# Designing a minibinder against a Chloroflexota polyketide cyclase

The target was nogalonic acid methyl ester cyclase / aklanonic acid methyl ester cyclase from Chloroflexota.

Target sequence: MSLEENKAVARRYFEDAPFNPAACDEIFAPSFQFHAIVHTGVTPQTVESNPQSEQAAYEQHQAIWGGWHFQIEEMIAEGDRVMVRWTSHGTHQGEFNGLPPTGTYTTNSGINIFRIVDGKIIEVWDIYDRLWAWQQLGVLPEIKEALAKRREELLAQQGQPTA

Starting binder: SRFFLEYVDVDYMLEKARKLAPTGKPLRVLYIALKDGGKKAVIRFYPNVRVALKDDKLIIFDAKGKELEAIPKSDIAALVVSPQKPQ

Predicted structure:
């Protein structure tokens, strides 16, 4: 497969499958590895996935995130690998991990690396700004607020006046 | 961004499954990962199943009531269940 053909597969991941989840049978290997680059207590960080589960995940994303879509910001290919830097958009309109819909318009940024063999994705690495994701939904505080709170706690533990 | 990897609140998902079981409505089990010392999880997808929580186990049945899986709650590291899509 050429570098341009590999880029086309990676592009479908962001620009086709979100609106046409049946594309998952065409772009994913029957079994592939997905690596989440995250240390926030997600277990496991690596899973073996498949086209059927990917199709269902795309369908669920569309149900939760109104107007869910991506913009590809840049794409680089070398060997059997494609790197994509992207922006995502979606309005929180469905129940999400127990959180009722907030109506919040959300955005995010991330990078994926794909390994693509014979026109199919066999391995994915994914990272995005998870802190920003949770802050937008009101689940985590803004950093300035969190720092002020932690500073007060530490000063109080040391017997210092809190300002 | 991978929906089911971000939302691995097992207790929430088990409660969601518990609420759906008495209705008899089919659901999807999109993801089961096991607590196994860092072992790679395999994603299981059951598109049209019923579930029960019994004796601290998640039991998955097919549409005819045949048991497919019986997984101790203590072994579950991550689980995603959802209602079946409306027809």
């Amino acid at each position: 497969m050429s570098l341009e053909e590999n880029k086309a597969v990676a592009r479908r991941y962001f620009e086709d499958a979100p609106f046409n989840p049946a594309a998952c049978d065409e772009i994913f290997a029957p079994s592939f590895q997905f690596h989440a680059i995250v240390h926030t207590g997600v277990t496991p960080q690596t899973v073996e996935s498949n086209p059927q589960s990917e199709q269902a995940a795309y369908e669920q994303h569309q149900a939760i995130w109104g107007g869910w879509h991506f913009q590809i910001e840049e794409m680089i290919a070398e060997g059997d690998r494609v790197m994509v830097r992207w922006t995502s958009h979606g309005t929180h309109q469905g129940e999400f991990n127990g959180l009722p819909p907030t109506g919040t318009y959300t955005t995010n940024s991330g990078i994926n690396i794909f390994r693509i063999v014979d026109g199919k994705i066999i391995e994915v690495w994914d990272i995005y700004d998870r802190l920003w994701a949770w802050q937008q939904l009101g689940v985590l505080p803004e950093i300035k607020e969190a720092l002020a709170k932690r500073r007060e706690e530490l000063l109080a533990q040391q017997g210092q006046p809190t300002a | 961004s991978r929906f089911f990897l971000e939302y691995v609140d097992v207790d929430y998902m088990l409660e969601k499954a518990r609420k759906l079981a008495p209705t008899g409505k089919p659901l999807r089990v999109l993801y089961i990962a096991l607590k196994d010392g860092g072992k790679k999880a395999v994603i299981r997808f059951y598109p049209n199943v019923r579930v029960a929580l019994k004796d601290d186990k998640l039991i998955i049945f097919d549409a005819k009531g045949k048991e497919l899986e019986a997984i101790p709650k203590s072994d579950i590291a991550a689980l995603v269940v959802s209602p079946q899509k409306p027809q």

Nothing was measured in the lab; all structures and binding outcomes are computed predictions.

## Variant 1

Changing binder valine 8 to threonine left predicted binding about the same. This loop residue traded a marginal contact with target Val42 for one with Asn97. Elsewhere, binder Ser1 and Arg28 gained hydrogen bonds to target Tyr13 and Gln60, without evident benefit. The starting design remained the baseline.

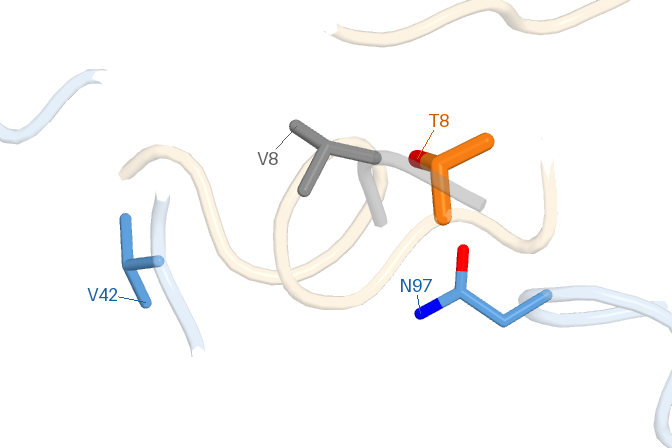
Valine 8 to threonine near target Val42 and Asn97, with the old side chain gray, the new one orange and target residues blue. Only one of the repeated predictions is pictured each time, with dashes for its possible hydrogen bonds; the discussion ignores those that don't recur across predictions.

## Variant 2

With glutamate 6 to alanine and alanine 78 to proline, predicted affinity was much lower. The binder's loop residue Glu6 had hydrogen-bonded to target Tyr128 and formed a salt bridge with Arg130, which alanine cannot do. Ala78 had no consistent target contact, but proline could have distorted its strand. The variant could not be placed reliably, and either substitution might have been responsible.

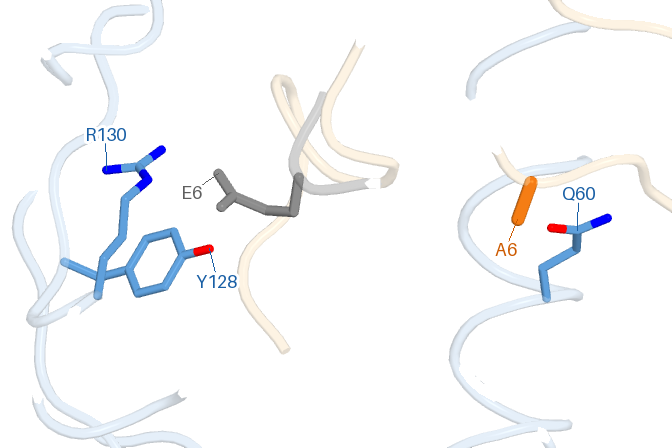
Glutamate 6 to alanine, overlaid on the baseline pose, with target Gln60, Tyr128 and Arg130.

## Variant 3

Predicted binding was essentially unchanged by tyrosine 31 to methionine. In the binder's first strand, tyrosine had only grazed target Val47, whereas the flexible methionine rested against helical Ser53 and Ala56. The extra packing brought no clear gain, and the baseline stood.

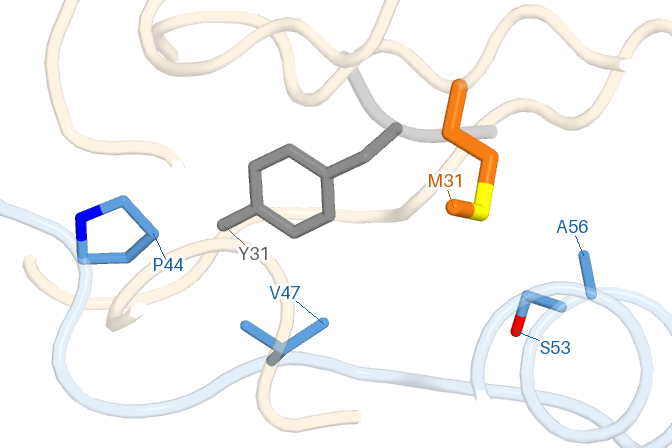
Tyrosine 31 to methionine with target Pro44, Val47, Ser53 and Ala56.

## Variant 4

Glutamate 6 to lysine was expected to hurt. It put a positive charge where the binder's carboxylate had paired with target Arg130. A lost salt bridge and possible repulsion were plausible causes, although the modelled pose was too uncertain to show new contacts.

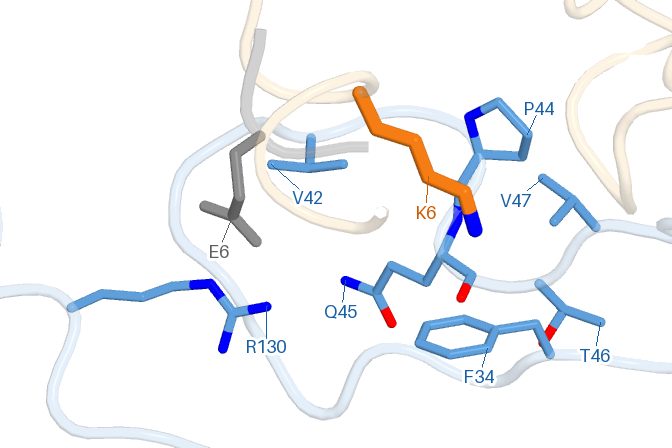
Glutamate 6 to lysine, overlaid on the baseline pose, with target residues including Phe34, Val42 and Arg130.

## Variant 5

Changing phenylalanine 45 to methionine gave what was expected to be a weaker binder. The ring, on the binder's second strand, had lain against the target helix at Gln52 and Ala56. No dependable pose emerged. Since methionine is also hydrophobic, the ring's flat, rigid shape probably mattered.

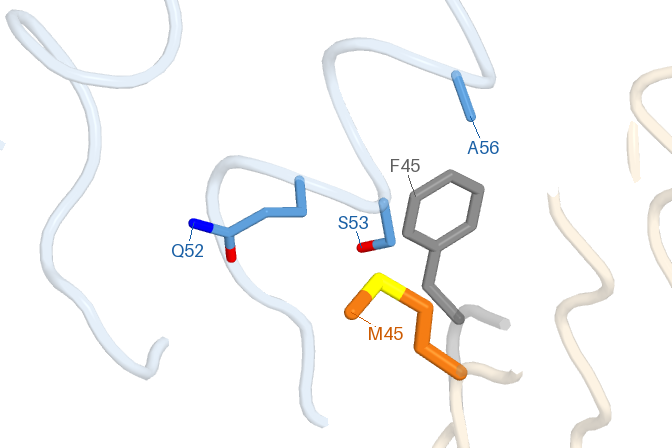
Phenylalanine 45 to methionine beside target Gln52, Ser53 and Ala56.

## Variant 6

Valine 42 to asparagine together with isoleucine 43 to histidine reduced predicted binding. Binder Val42 had only brushed target Glu48, but Ile43 had paired with that residue's backbone and nestled against Val47, Ser49 and Ser53. The substitutions may have unsettled this strand pairing, though the pose was uncertain and neither was tried alone.

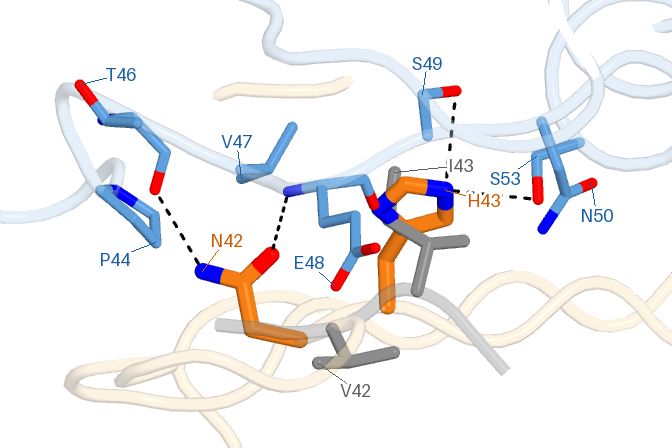
Valine 42 to asparagine and isoleucine 43 to histidine along target Val47 to Asn50 and Ser53.

## Variant 7

The variant combining phenylalanine 3 to serine and alanine 41 to methionine was inferior by the score. Serine removed a binder ring that had contacted target His61 and Phe96. Methionine added bulk where Ala41 had sat against target Pro44 and paired with the Glu48 backbone. Lost packing or crowding could explain the result, but no reliable placement was found.

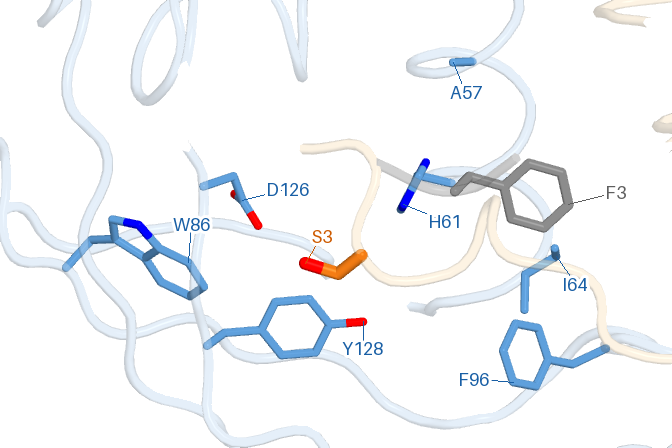
Phenylalanine 3 to serine, overlaid on the baseline pose, with target residues including His61, Phe96 and Tyr128.

## Variant 8

Predicted affinity was lower with phenylalanine 45 to leucine plus valine 80 to glutamine. Binder Val80 had scarcely reached target Gln60, so losing the ring against Gln52 and Ala56 seemed the likelier cause, consistent with variant 5. The paired substitution and an unresolved pose left this tentative.

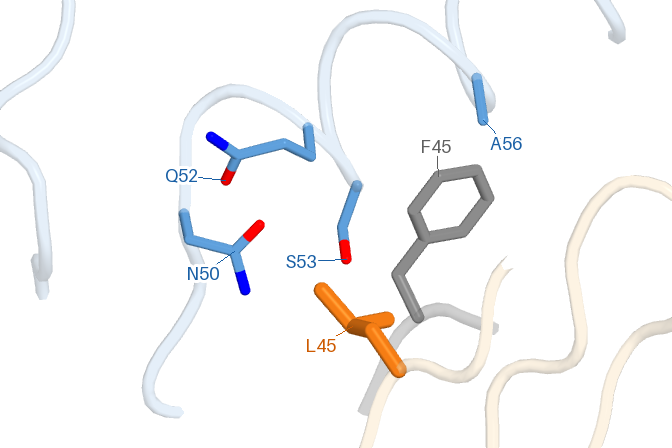
Phenylalanine 45 to leucine, overlaid on the baseline pose, with target Asn50, Gln52, Ser53 and Ala56.

## Variant 9

Arginine 2 to glutamate with valine 42 to leucine was expected to hurt. Binder Arg2 had leaned on target Phe34, hydrogen-bonded to Ser49 and formed a salt bridge with Glu54. Reversing its charge probably disfavored that site, although the pose was unreliable and Leu42 could have contributed.

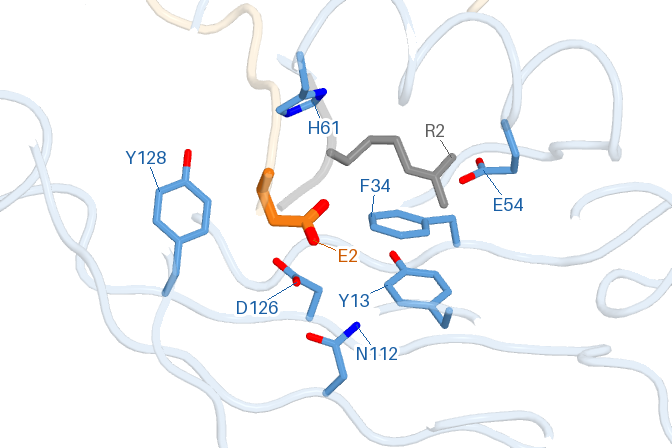
Arginine 2 to glutamate with target residues including Phe34, Glu54 and Asp126.

## Variant 10

Pairing phenylalanine 3 to tryptophan with glutamate 6 to lysine reduced predicted binding. The binder's position near target His61, Phe96 and Arg130 became uncertain. Lys6 had already been unfavorable alone, so this showed only that the larger ring did not rescue it.

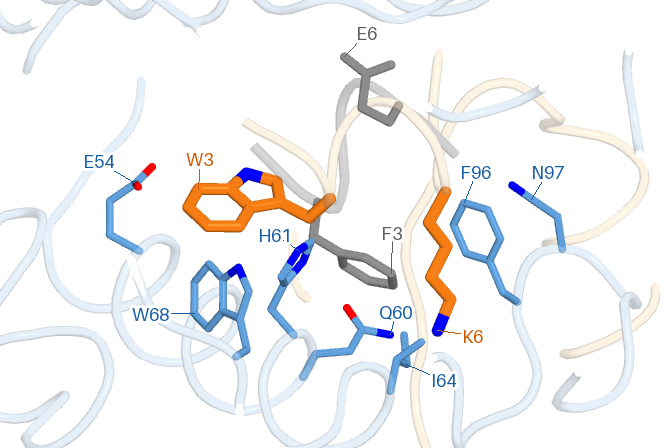
Phenylalanine 3 to tryptophan and glutamate 6 to lysine among target residues including His61, Phe96 and Asn97.

## Variant 11

With leucine 5 to methionine and serine 82 to leucine, predicted affinity was much higher. The binder's loop residue 5 moved from target Phe34 to Ala36, while Leu82, on the sixth strand, made fuller contact with Gln60 than serine had.

The pose also shifted. Binder Arg2 reached target Tyr128, Phe3 exchanged Phe96 for Tyr58 and Trp68, and Phe4 left Ala57. Better nonpolar packing may have helped, but neither substitution could be credited alone. This became the baseline.

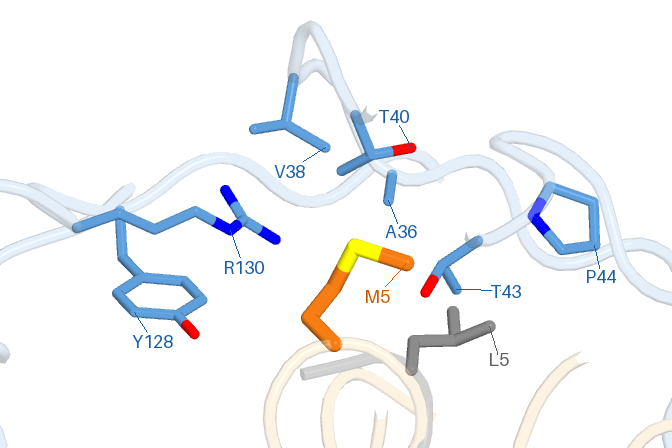
Leucine 5 to methionine with target residues including Ala36, Val38 and Tyr128.

## Variant 12

Glutamate 6 to leucine plus phenylalanine 45 to asparagine was expected to give a far weaker binder. In this baseline, binder Glu6 lay against target Phe96; leucine moved to Gln60 and His61, keeping the backbone hydrogen bond to Asn97. Asn45 hydrogen-bonded to target Asn50 but gave up the ring's packing on Gln52, Ser53 and Ala56, probably a poor trade. Binder Arg2 also left target Asp126 and Tyr128, so the loss could not be assigned to one site.

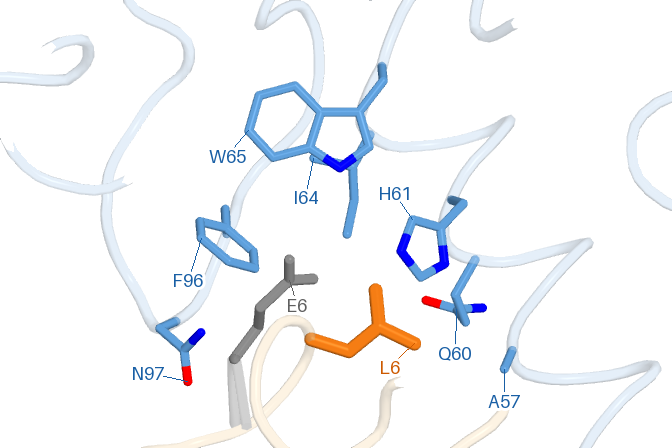
Glutamate 6 to leucine with target residues including Gln60, His61, Phe96 and Asn97.

## Variant 13

Leucine 30 to tryptophan with isoleucine 43 to threonine left predicted binding about level. Despite its size, binder Trp30 retained target Ser53 but lost Ala56 and Ala57. Thr43 preserved the backbone pairing with target Glu48, and its hydroxyl allowed more hydrogen bonding around Ser49, Asn50 and Ser53. Gains and losses may have cancelled, and neither substitution was kept.

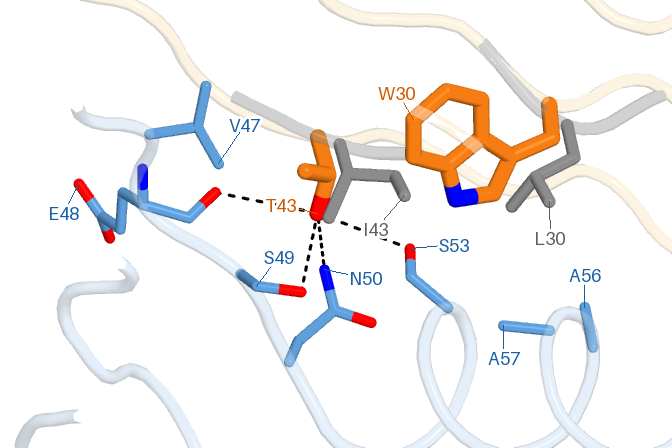
Leucine 30 to tryptophan and isoleucine 43 to threonine with target Val47 to Asn50, Ser53, Ala56 and Ala57.

## Variant 14

Predicted binding improved with isoleucine 43 to methionine and leucine 82 to threonine. Binder Met43 kept the Glu48 backbone pairing and still contacted target Ser49 and Ser53, but no longer Val47. Thr82 only skimmed target Gln60. Binder Arg28 regained a salt bridge with target Glu59, while Phe3 left Tyr58 and Trp68. These mixed changes did not clearly explain the gain. Both substitutions entered the baseline.

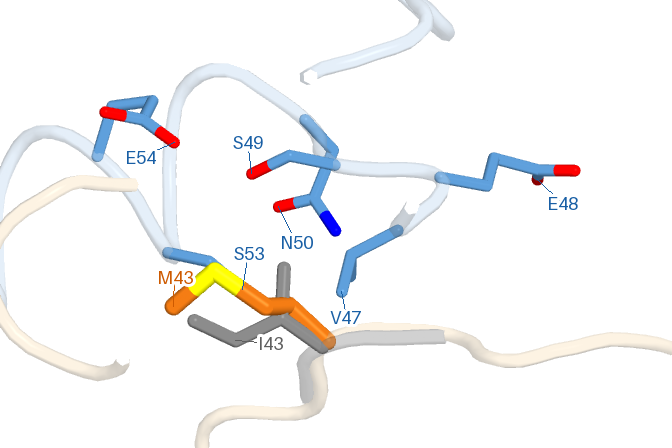
Isoleucine 43 to methionine beside target Val47 to Asn50, Ser53 and Glu54.

## Variant 15

Phenylalanine 3 to tyrosine made little difference to predicted affinity. The binder's phenylalanine had by then been only loosely against target Ala57 and His61; tyrosine settled onto His61 and Tyr128, and binder Glu6 recovered its salt bridge with target Arg130. The hydroxyl seemed tolerated, but the baseline kept phenylalanine.

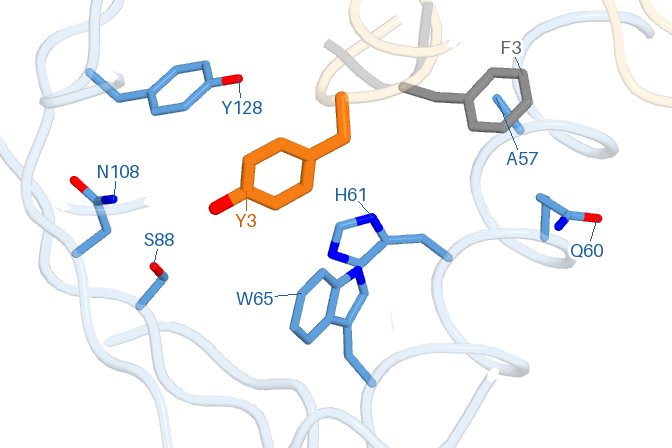
Phenylalanine 3 to tyrosine with target residues including Ala57, His61 and Tyr128.

## Variant 16

Valine 8 to threonine, now on the updated baseline, was expected to help. Binder Thr8 itself made only glancing contacts with target Val42, Thr43 and Asn97, much as valine had with Gly41, Val42 and Asn97.

However, the pose shifted. Binder Ser1 gained a backbone hydrogen bond to target His61, Arg2 returned to Phe34 and Ser49, and Glu6 left Phe96. The benefit was probably indirect and, given variant 1, dependent on the surrounding sequence. The substitution was kept.

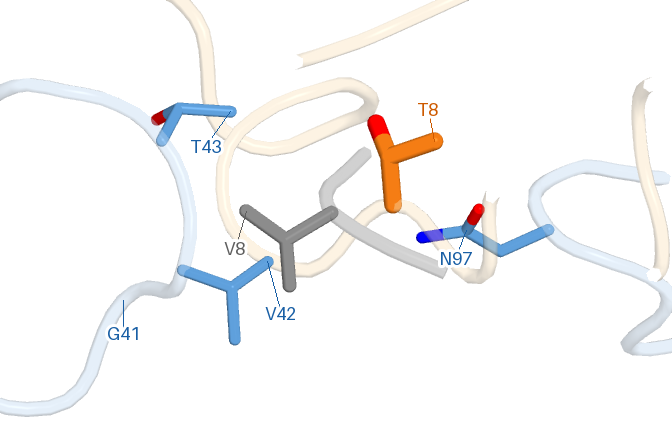
Valine 8 to threonine near target Gly41, Val42, Thr43 and Asn97.

## The final design and what the target favors

Variant 16 was the best design, with a confidently modelled interface and much higher predicted affinity than the start. It carried leucine 5 to methionine, valine 8 to threonine, isoleucine 43 to methionine and serine 82 to threonine.

Final binder: SRFFMEYTDVDYMLEKARKLAPTGKPLRVLYIALKDGGKKAVMRFYPNVRVALKDDKLIIFDAKGKELEAIPKSDIAALVVTPQKPQ

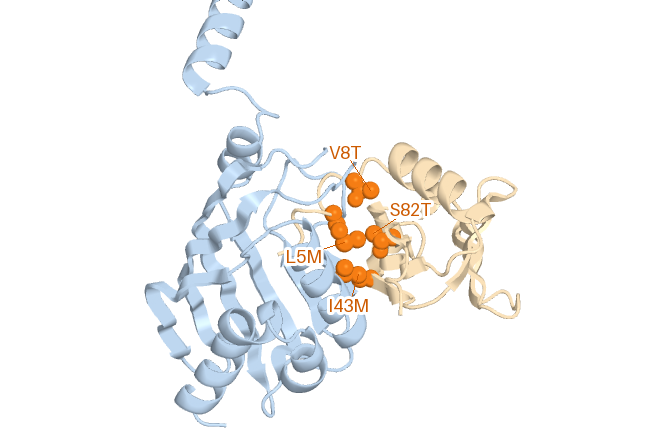
The final complex, with the target pale blue, the binder pale orange and side chains differing from the start as orange spheres.

The predictions favored an N-terminal binder loop combining charges and aromatic rings. Arg2 paired with target Glu54, and Glu6 with Arg130 and Tyr128. Binder Phe3 sat among target Trp65, Phe96, Tyr128 and Trp134, Phe4 lay against His61, Ile64 and Phe96, and Tyr7 reached Thr40 and Trp134. Nearby, Met5 was favored as part of a pair, and Thr8 only in the later background.

They also favored a binder strand pairing with the target's Glu48 backbone through positions 41 and 43, with small Ala41 against Pro44. Position 43 accommodated isoleucine, threonine or methionine. The target helix spanning Gln52 to Ala57 was covered by binder Leu30 and the ring of Phe45, while binder Lys16 and Arg28 met target Glu95 and Glu59.

The clearest things to avoid, by these predictions, were a positive charge at binder position 6 and loss of the ring at 45. Glu2, Ser3, Met41, His43 and Pro78 were also suspect, though each was tried only alongside another substitution.